User: What makes this patch of the target, a bifunctional nuclease family protein, hard to bind?

Reply: It mixes two chemistries. Strands offer a greasy surface with aromatic rings, while acidic side chains sit among them and on a neighbouring loop. A binder has to bury the grease without stranding the charges. Every binding effect discussed here is a computer prediction; none has been measured at the bench.

User: Here are the two chains, the second being a 63-residue helical minibinder.
Target: MLSQPPVLVEVELLDVAIEETTEAFVMFLKEVNGNRILPIWIGQNEGQSIKIALENFKVPRPLTHDLIKSIFLAFNAKVEKVVINGLKNSTYHARLILRQGKRLISIDARPSDAVAIAVRIGAPIFVVKEIMESSGVEPEKNQ
Starting design: MTLAEFFASEKFKEYTEEYGANNPFFKRLISLFLRIIEDGDEEAEREAEELIKEFIKEYKKPY

Folding the sequences together gives this model.
């Protein structure tokens, strides 16, 4: 008998912040039905890609994540959701959950790449409850 | 230094890894961040800058 599925918390991309001296990027994922915020430090290229999508900037050529979206469409694969499902040695892990016909396919991904794709496609983003409990930040009162 | 720049900084990353997500300092910064993003709150921006200055002064580096 398989173990029970993990409890998932739905989140949305709130913002991407940049430290210009180091060009470090952090994305903020906010609970849809709560008040916790999960910060995840991400790479420069992925951070720029997320920022472009979040702000709906037009680019002359498809970025890598636009190309990936097109590949999924070409193979009739629908991204059903993104799940941030692991934290090991201060590194977050994610899964892209695809449906192709009757098949469900789970692809390991960096959270930055998974979110970059999700924002472009409009796919829902989830975090495993235990990760939100350990790493999510609740804002101070008087929010 | 803006609050956004601070959140992306190595200092803030190290602090969150060492002291955990439920630290009252983080909660206050996140509240200010929300006021800045959602409301364009200039007072929150100034308050955040002061908190960052205090944090940098008080954060003890190993070296």
């Amino acid at each position: 008998m398989l173990s029970q599925p993990p409890v998932l918390v739905e989140v949305e991309l709130l913002d991407v912040a940049i430290e210009e001296t180091t060009e470090a990027f952090v994305m903020f994922l906010k609970e849809v039905n709560g008040n916790r915020i999960l910060p995840i430090w991400i790479g420069q290229n992925e951070g720029q890609s997320i920022k472009i999508a979040l702000e709906n900037f037009k680019v002359p050529r498809p970025l890598t994540h636009d190309l990936i979206k097109s590949i999924f469409l070409a193979f009739n694969a629908k991204v059903e959701k993104v799940v941030i499902n692991g934290l090991k040695n201060s590194t977050y892990h994610a899964r892209l959950i695809l449906r192709q016909g009757k098949r469900l396919i789970s692809i390991d991904a960096r959270p930055s790449d998974a979110v970059a794709i999700a924002v472009r496609i409009g796919a829902p983003i989830f975090v495993v409850k235990e990760i939100m409990e350990s790493s999510g930040v609740e804002p101070e009162k008087n929010q | 230094m803006t609050l956004a720049e601070f959140f992306a900084s190595e200092k803030f990353k190290e602090y969150t890894e060492e002291y955990g997500a439920n630290n009252p300092f983080f909660k206050r910064l996140i509240s200010l961040f929300l006021r800045i993003i959602e409301d364009g709150d200039e007072e929150a921006e100034r308050e955040a800058e002061e908190l960052i200055k205090e944090f940098i002064k008080e954060y003890k580096k190993p070296y």
How does the starting design sit on the site?

Reply: In the model, helix 1 lays Phe7 on target Phe28 and Ala8 on target Ile18 and Glu19. Helix 2 meets target Trp41 through Phe12, Lys13 and Thr16. Helix 3 covers the rest: Ile30 and Leu34 on target Ile37 and Pro139, Phe33 on target Leu14, Asp15 and Phe28, and Lys27, Arg28 and Ser31 beside target Glu140. This design is the first baseline.

User: Take K13L, on helix 2. Lys13 lies against target Trp41. What does the change do?

Reply: Computed binding stays about level, so the baseline is kept. Leu13 leaves Trp41 and rests on target Leu87 and Ser90. Glu5 gains a hydrogen bond to target Thr22, but Phe7 loses its backbone hydrogen bond to Trp41, and Ala8 loses Ile18 and Glu19. These gains and losses may roughly cancel.

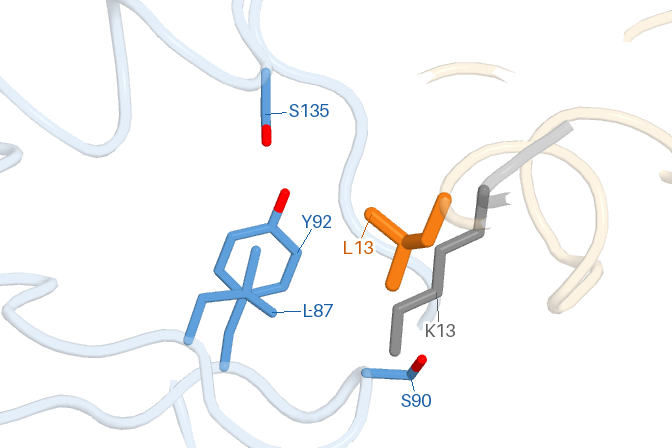
K13L, with the old side chain in gray, the new one in orange and target residues Leu87, Ser90, Tyr92 and Ser135 in blue. Throughout, dashed lines are the polar contacts of just the one model drawn; the description keeps to bonds found in a majority of the models.

User: Next is S31T, in helix 3. Ser31 touches target Glu140, and its side chain hydrogen-bonds to that residue's backbone. How does threonine compare?

Reply: There is no real difference in predicted binding, and the baseline stands. Thr31 keeps the hydrogen bond, which makes sense because both side chains carry a hydroxyl. Around it, Lys27 loses its contacts with Glu140 and Ile37 loses target Asp15. The contacts don't explain why those losses cost nothing.

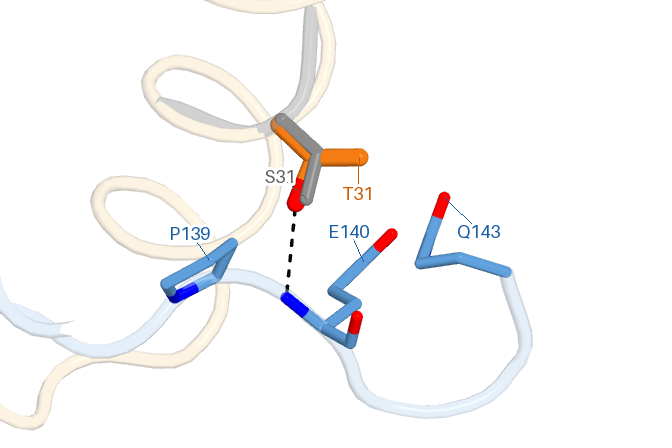
S31T beside target residues Pro139, Glu140 and Gln143.

User: Now two changes together on helix 1, A4L/E5Q. Ala4 only grazes target Ala17 and Ile18, and Glu5 only grazes Ile18 and Glu19. What is the result?

Reply: The pair is predicted to bind more weakly, so neither change is carried forward. Leu4 now presses on Ala17 and Gln5 on Glu19, yet Ala8 loses Ile18 and Phe12 loses Trp41. The larger leucine may disturb its neighbours, but the trial cannot separate the two changes.

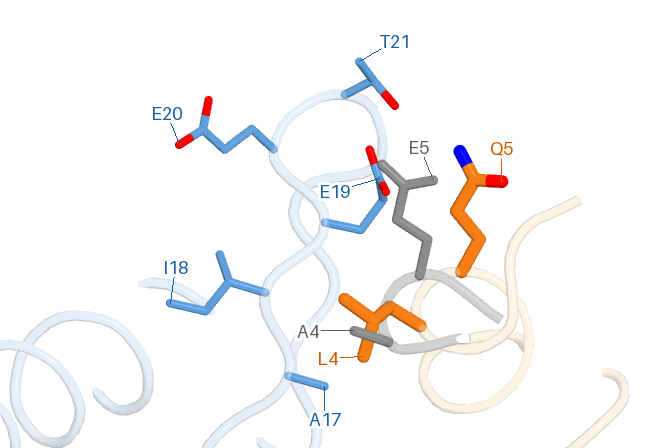
A4L and E5Q near target residues Ala17, Ile18, Glu19, Glu20 and Thr21.

User: Consider A8L/L34W. Ala8, on helix 1, sits on target Ile18 and Glu19; Leu34, on helix 3, covers target Ile37 and Pro139. Both replacements are bigger. What follows?

Reply: Computed binding goes down sharply, and the baseline remains. The model gives no reliable placement for the variant, so there are no new contacts to read. Added bulk may not fit at one site or both; which one matters is left open.

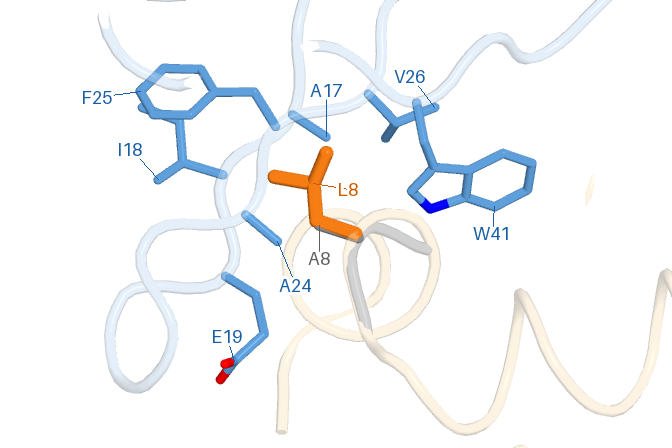
A8L, laid onto the earlier design's pose, near target residues Ala17, Ile18, Glu19, Ala24, Phe25, Val26 and Trp41.

User: What about K27R, on helix 3? Lys27 lies on target Glu140 and shares a backbone-to-backbone hydrogen bond with it.

Reply: Predicted binding barely moves, so Lys27 stays in the baseline. Arg27 keeps the backbone pairing and adds contact with target Glu138, including a side-chain hydrogen bond to its backbone. The Asn22 side chain also bonds to that backbone, while Ser31 loses its packing on Glu140. The positive charge is preserved, which may be why so little changes.

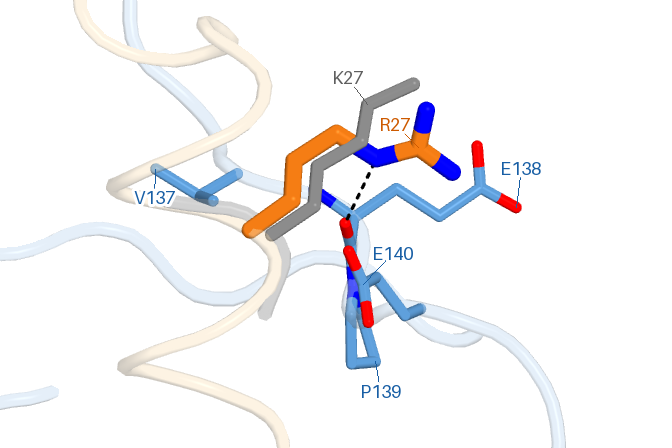
K27R beside target residues Val137, Glu138, Pro139 and Glu140.

User: F7Y adds one hydroxyl to a helix 1 ring. Phe7 rests on target Phe28, and its backbone hydrogen-bonds to Trp41. Does the hydroxyl matter?

Reply: Yes, by the computation: the variant is predicted to bind much more weakly and is set aside. No dependable pose comes with it, so the contacts can't show why. One possibility is that the polar hydroxyl suits this greasy spot poorly.

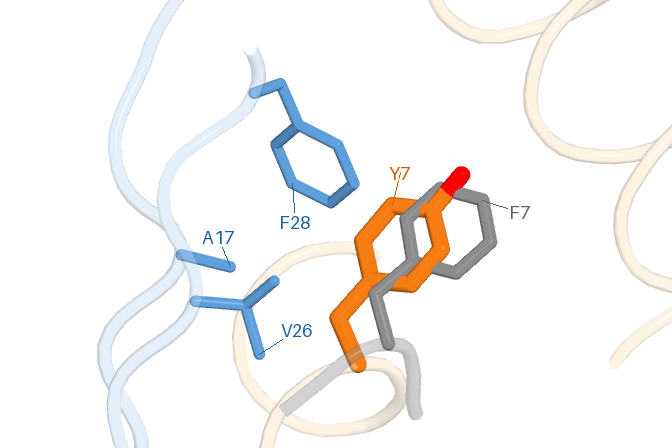
F7Y near target residues Ala17, Val26 and Phe28.

User: And F7P, at the same position, with the same contacts at stake?

Reply: Computed binding falls steeply again, and Phe7 stays. Here too the model cannot place the variant with confidence. Proline removes the aromatic ring and is a poor fit within a helix, so either effect could contribute.

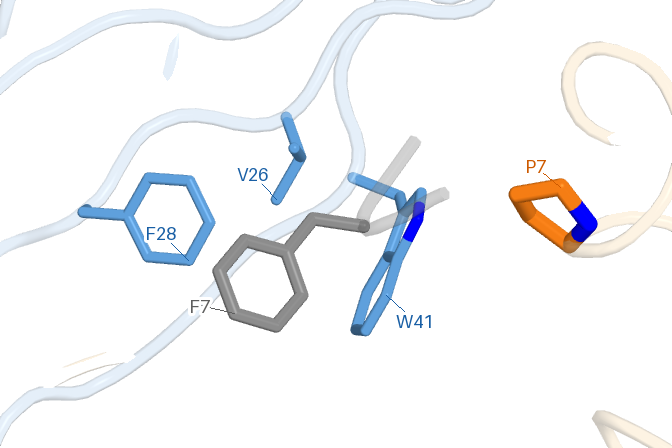
F7P, laid onto the earlier design's pose, near target residues Val26, Phe28 and Trp41.

User: Try A8V by itself. Ala8 still sits on target Ile18 and Glu19, and valine is only modestly larger.

Reply: Even so, it is predicted to bind far more weakly, and the baseline is unchanged. The pose is too uncertain to give new contacts. The likeliest reading is that there is little spare room beside Ala8, which would also fit the earlier result with leucine.

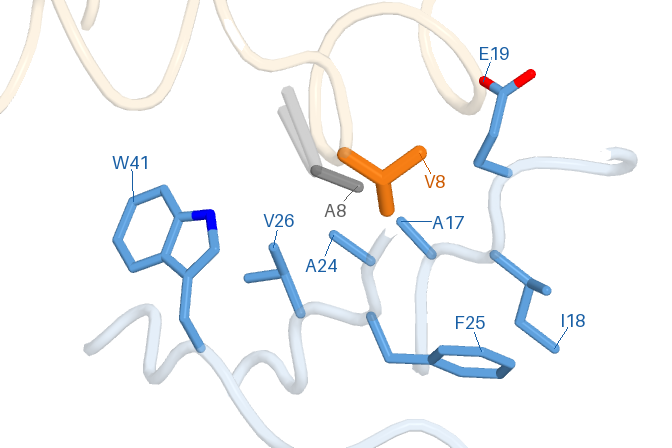
A8V near target residues Ala17, Ile18, Glu19, Ala24, Phe25, Val26 and Trp41.

User: Then A4G, on helix 1. Ala4 makes only slight contact with target Ala17 and Ile18. What happens when its methyl group goes?

Reply: Computed binding goes up, and A4G joins the baseline. Gly4 still just grazes Ala17, while Phe12 loses its packing on Trp41. No new contact accounts for the gain; a closer fit around the smaller residue is only a guess.

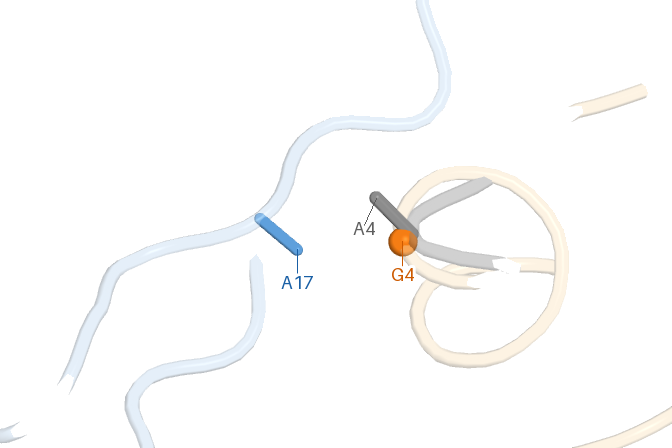
A4G beside target residue Ala17.

User: With Gly4 in place, consider I30Y in the middle of helix 3. Ile30 covers target Phe28, Ile37, Val137 and Pro139.

Reply: The prediction is about even, so Ile30 is retained. Tyr30 touches the same four residues. Phe12 regains Trp41 and Leu34 gains target Leu14, but Phe26 loses Val137. Both side chains offer the site plenty of nonpolar surface, which may explain the tie.

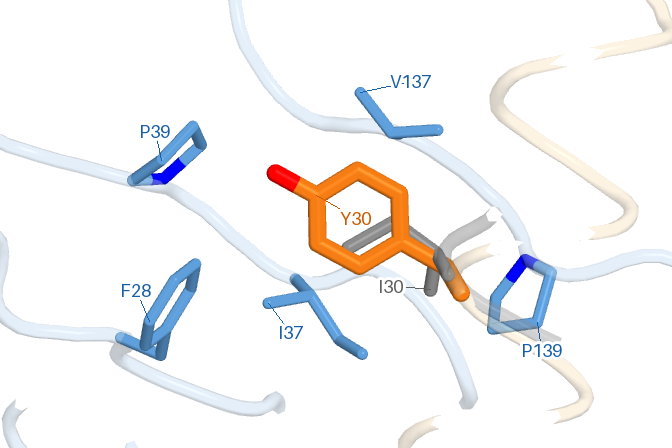
I30Y among target residues Phe28, Ile37, Pro39, Val137 and Pro139.

User: K27M keeps a long side chain but drops the charge. Lys27 still lies on target Glu140, with the backbone pairing. What is the outcome?

Reply: A large predicted loss of binding; the baseline keeps Lys27. The variant has no trustworthy pose, but charge offers a plausible reason: methionine cannot answer the nearby acids Glu138 and Glu140 as lysine or arginine can.

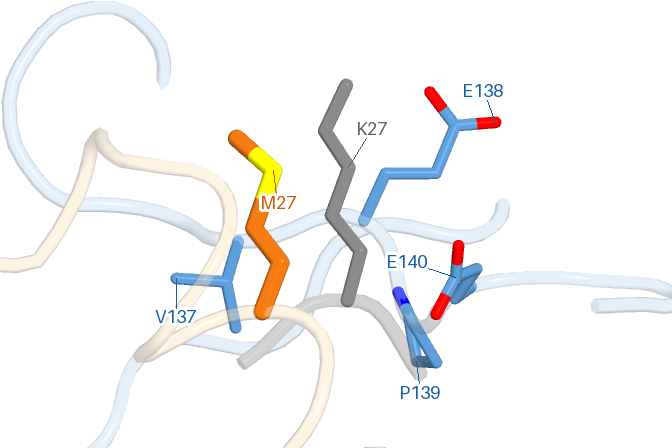
K27M beside target residues Val137, Glu138, Pro139 and Glu140.

User: Back on helix 2, K13I puts another greasy residue where Lys13 meets target Trp41. Does it behave like leucine did?

Reply: No. It is predicted to bind much more weakly, and Lys13 remains. Without a confident pose, the contacts give no explanation. Since leucine held level on the earlier baseline, losing the charge is not enough to account for this; isoleucine's branched shape, less favourable in helices, may contribute.

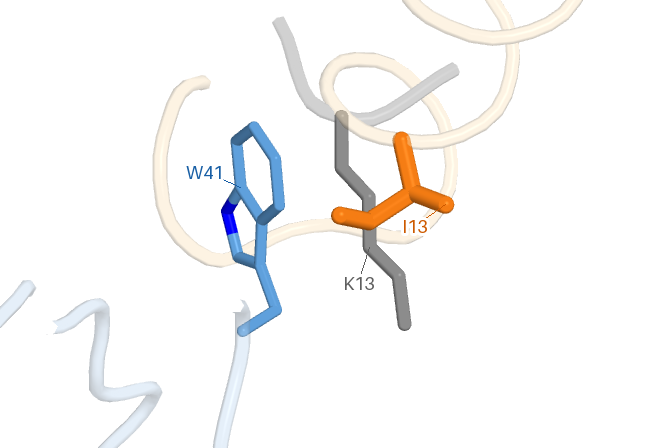
K13I, laid onto the earlier design's pose, near target residue Trp41.

User: Now F7D/N22K. Phe7 has its contact with target Phe28 and backbone bond to Trp41; Asn22, in a loop, grazes target Gly136, Val137 and Glu138.

Reply: Computed binding drops heavily, and neither change is kept. No clear pose emerges. Aspartate would set a negative charge against a greasy ring, a likely problem, but the share owed to N22K is unknown.

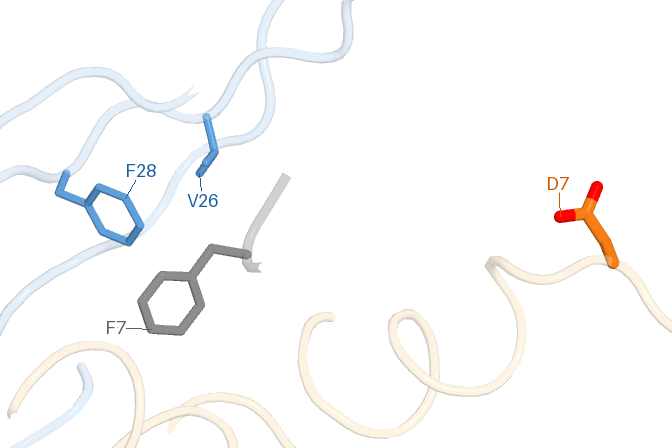
F7D, laid onto the earlier design's pose, near target residues Val26 and Phe28.

User: S31Y replaces a small side chain on helix 3 with a large aromatic one. In the current baseline Ser31 touches target Pro139 and Glu140. What changes?

Reply: Computed binding goes up by a large margin, and S31Y enters the baseline alongside A4G. Tyr31 keeps both contacts and reaches target Lys141. Lys27 gains a salt bridge with Glu140, though Arg28 loses its packing there. Tyrosine's larger surface probably helps, and threonine, still small, offered little of that.

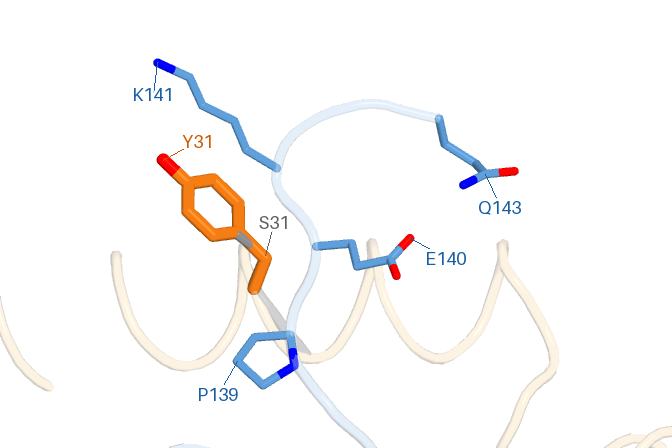
S31Y beside target residues Pro139, Glu140, Lys141 and Gln143.

User: Next, K27R/F33Y, both on helix 3. Lys27 contacts target Glu138 and Glu140, with its salt bridge and backbone pairing to the latter. Phe33 covers target Asp15 and Phe28.

Reply: The pair is predicted to bind more tightly, and both changes are carried forward. Arg27 keeps those contacts and adds a side-chain hydrogen bond to the backbone of Glu138. Tyr33 keeps its packing and gains a hydrogen bond to Asp15, which phenylalanine could not offer. Ile37 loses Asp15. K27R alone was neutral on an earlier baseline, which hints at a role for F33Y without proving it.

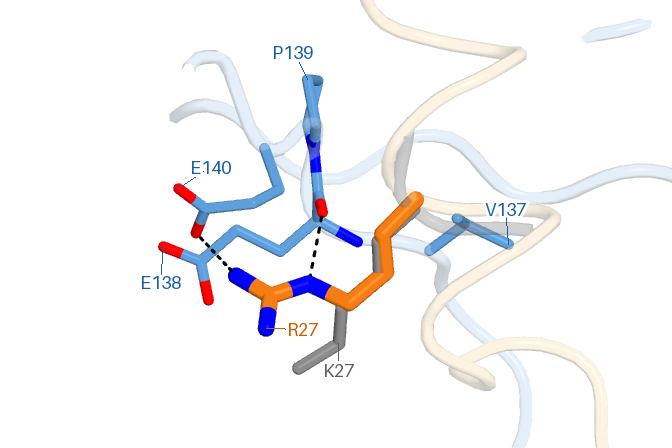
K27R beside target residues Val137, Glu138, Pro139 and Glu140.

User: F26Y/E38K also falls on helix 3. Phe26 packs against target Phe28, Pro39 and Val137; Glu38 merely brushes Leu14. How does the pair fare?

Reply: Much worse in the prediction, so the baseline keeps Phe26 and Glu38. Tyr26 holds only Val137, and Lys38 still just brushes Leu14. Ala8 loses target Phe25, and Asn22 loses its bond to Glu138. A hydroxyl in a greasy pocket may be to blame, but E38K is not ruled out.

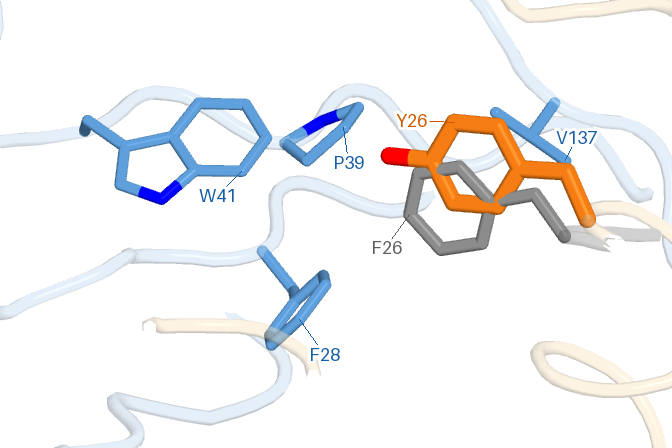
F26Y near target residues Phe28, Pro39, Trp41 and Val137.

User: And F12W/R27N? Phe12, on helix 2, lightly touches target Trp41. Arg27 has its salt bridge and backbone pairing to Glu140, plus the side-chain bond to Glu138.

Reply: Predicted binding is far weaker, and both changes are dropped. The variant cannot be placed reliably. Asparagine lacks the positive charge that faces those acids, a reasonable suspect, though F12W is untested alone.

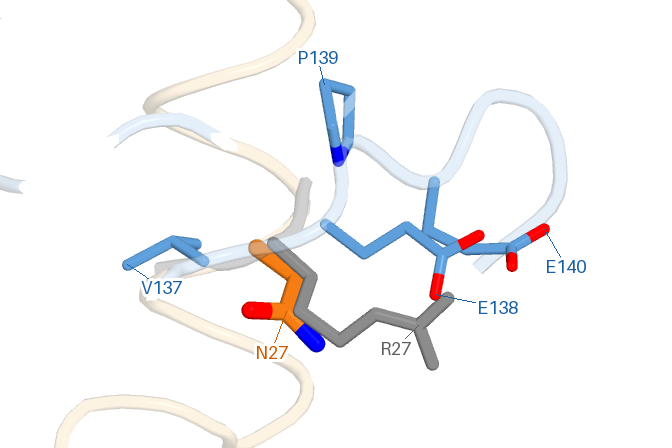
R27N, laid onto the earlier design's pose, near target residues Val137, Glu138, Pro139 and Glu140.

User: Last, F7Y/R28Y. Phe7 has its usual contacts with target Phe28 and Trp41. Arg28, on helix 3, packs on target Gln143, and its side chain bonds to the backbone of Lys141.

Reply: Computed binding falls by a wide margin, and the baseline stays put. Tyr7 keeps both of Phe7's contacts here, so those don't explain the loss. Tyr28 packs on Lys141 and Asn142 but gives up the hydrogen bond. Ala8, Thr16 and Phe26 each lose a contact as well. F7Y was also costly alone, but R28Y may add to the damage.

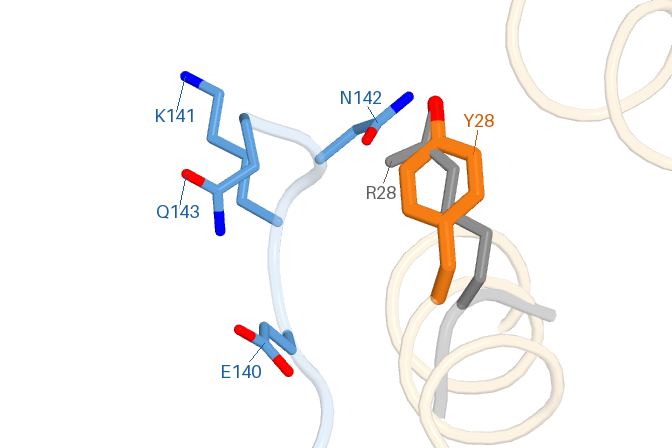
R28Y beside target residues Glu140, Lys141, Asn142 and Gln143.

User: So which design comes out on top?

Reply: The one carrying A4G, S31Y, K27R and F33Y, predicted to bind far more tightly than the starting design.
Best design: MTLGEFFASEKFKEYTEEYGANNPFFRRLIYLYLRIIEDGDEEAEREAEELIKEFIKEYKKPY

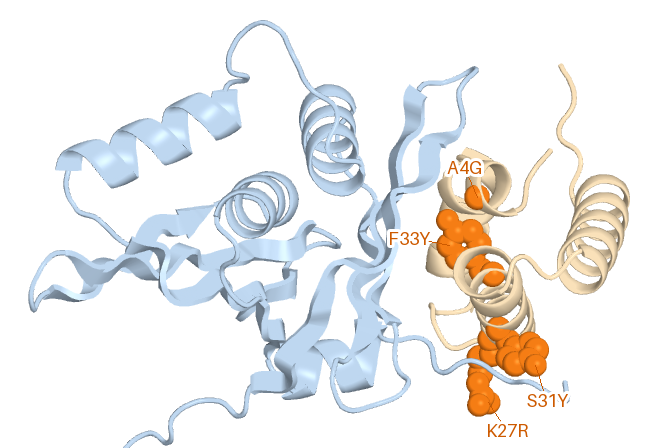
The whole complex, with the target in pale blue, the binder in pale orange and the changed side chains as orange spheres.

User: What, then, does this target want from a binder?

Reply: The predictions favor a greasy core with charge and polarity placed at its edges. Phe7 should stay phenylalanine: tyrosine and proline each cost a great deal alone, and aspartate did so in a pair. Ala8 should stay small, since valine alone was very costly. Glycine is favored at position 4, though the contacts don't say why.

On helix 3, position 27 needs a positive charge to face target Glu138 and Glu140. Lysine and arginine both serve, methionine does not, and asparagine failed in a pair. Position 31 favors a broad aromatic side chain over target Pro139, Glu140 and Lys141; serine and threonine give less. Tyrosine at 33 looks useful for reaching Asp15 while covering Phe28, although it was tested only with K27R. Position 30 accepts isoleucine or tyrosine over the greasy strands.

Some advice is less certain. Keeping Phe26 and Arg28 is the safer choice, because their replacements failed only in company. At position 13, lysine or leucine is preferable to isoleucine. Above all, avoid adding bulk at Ala8, a hydroxyl or charge at Phe7, or an uncharged side chain at position 27.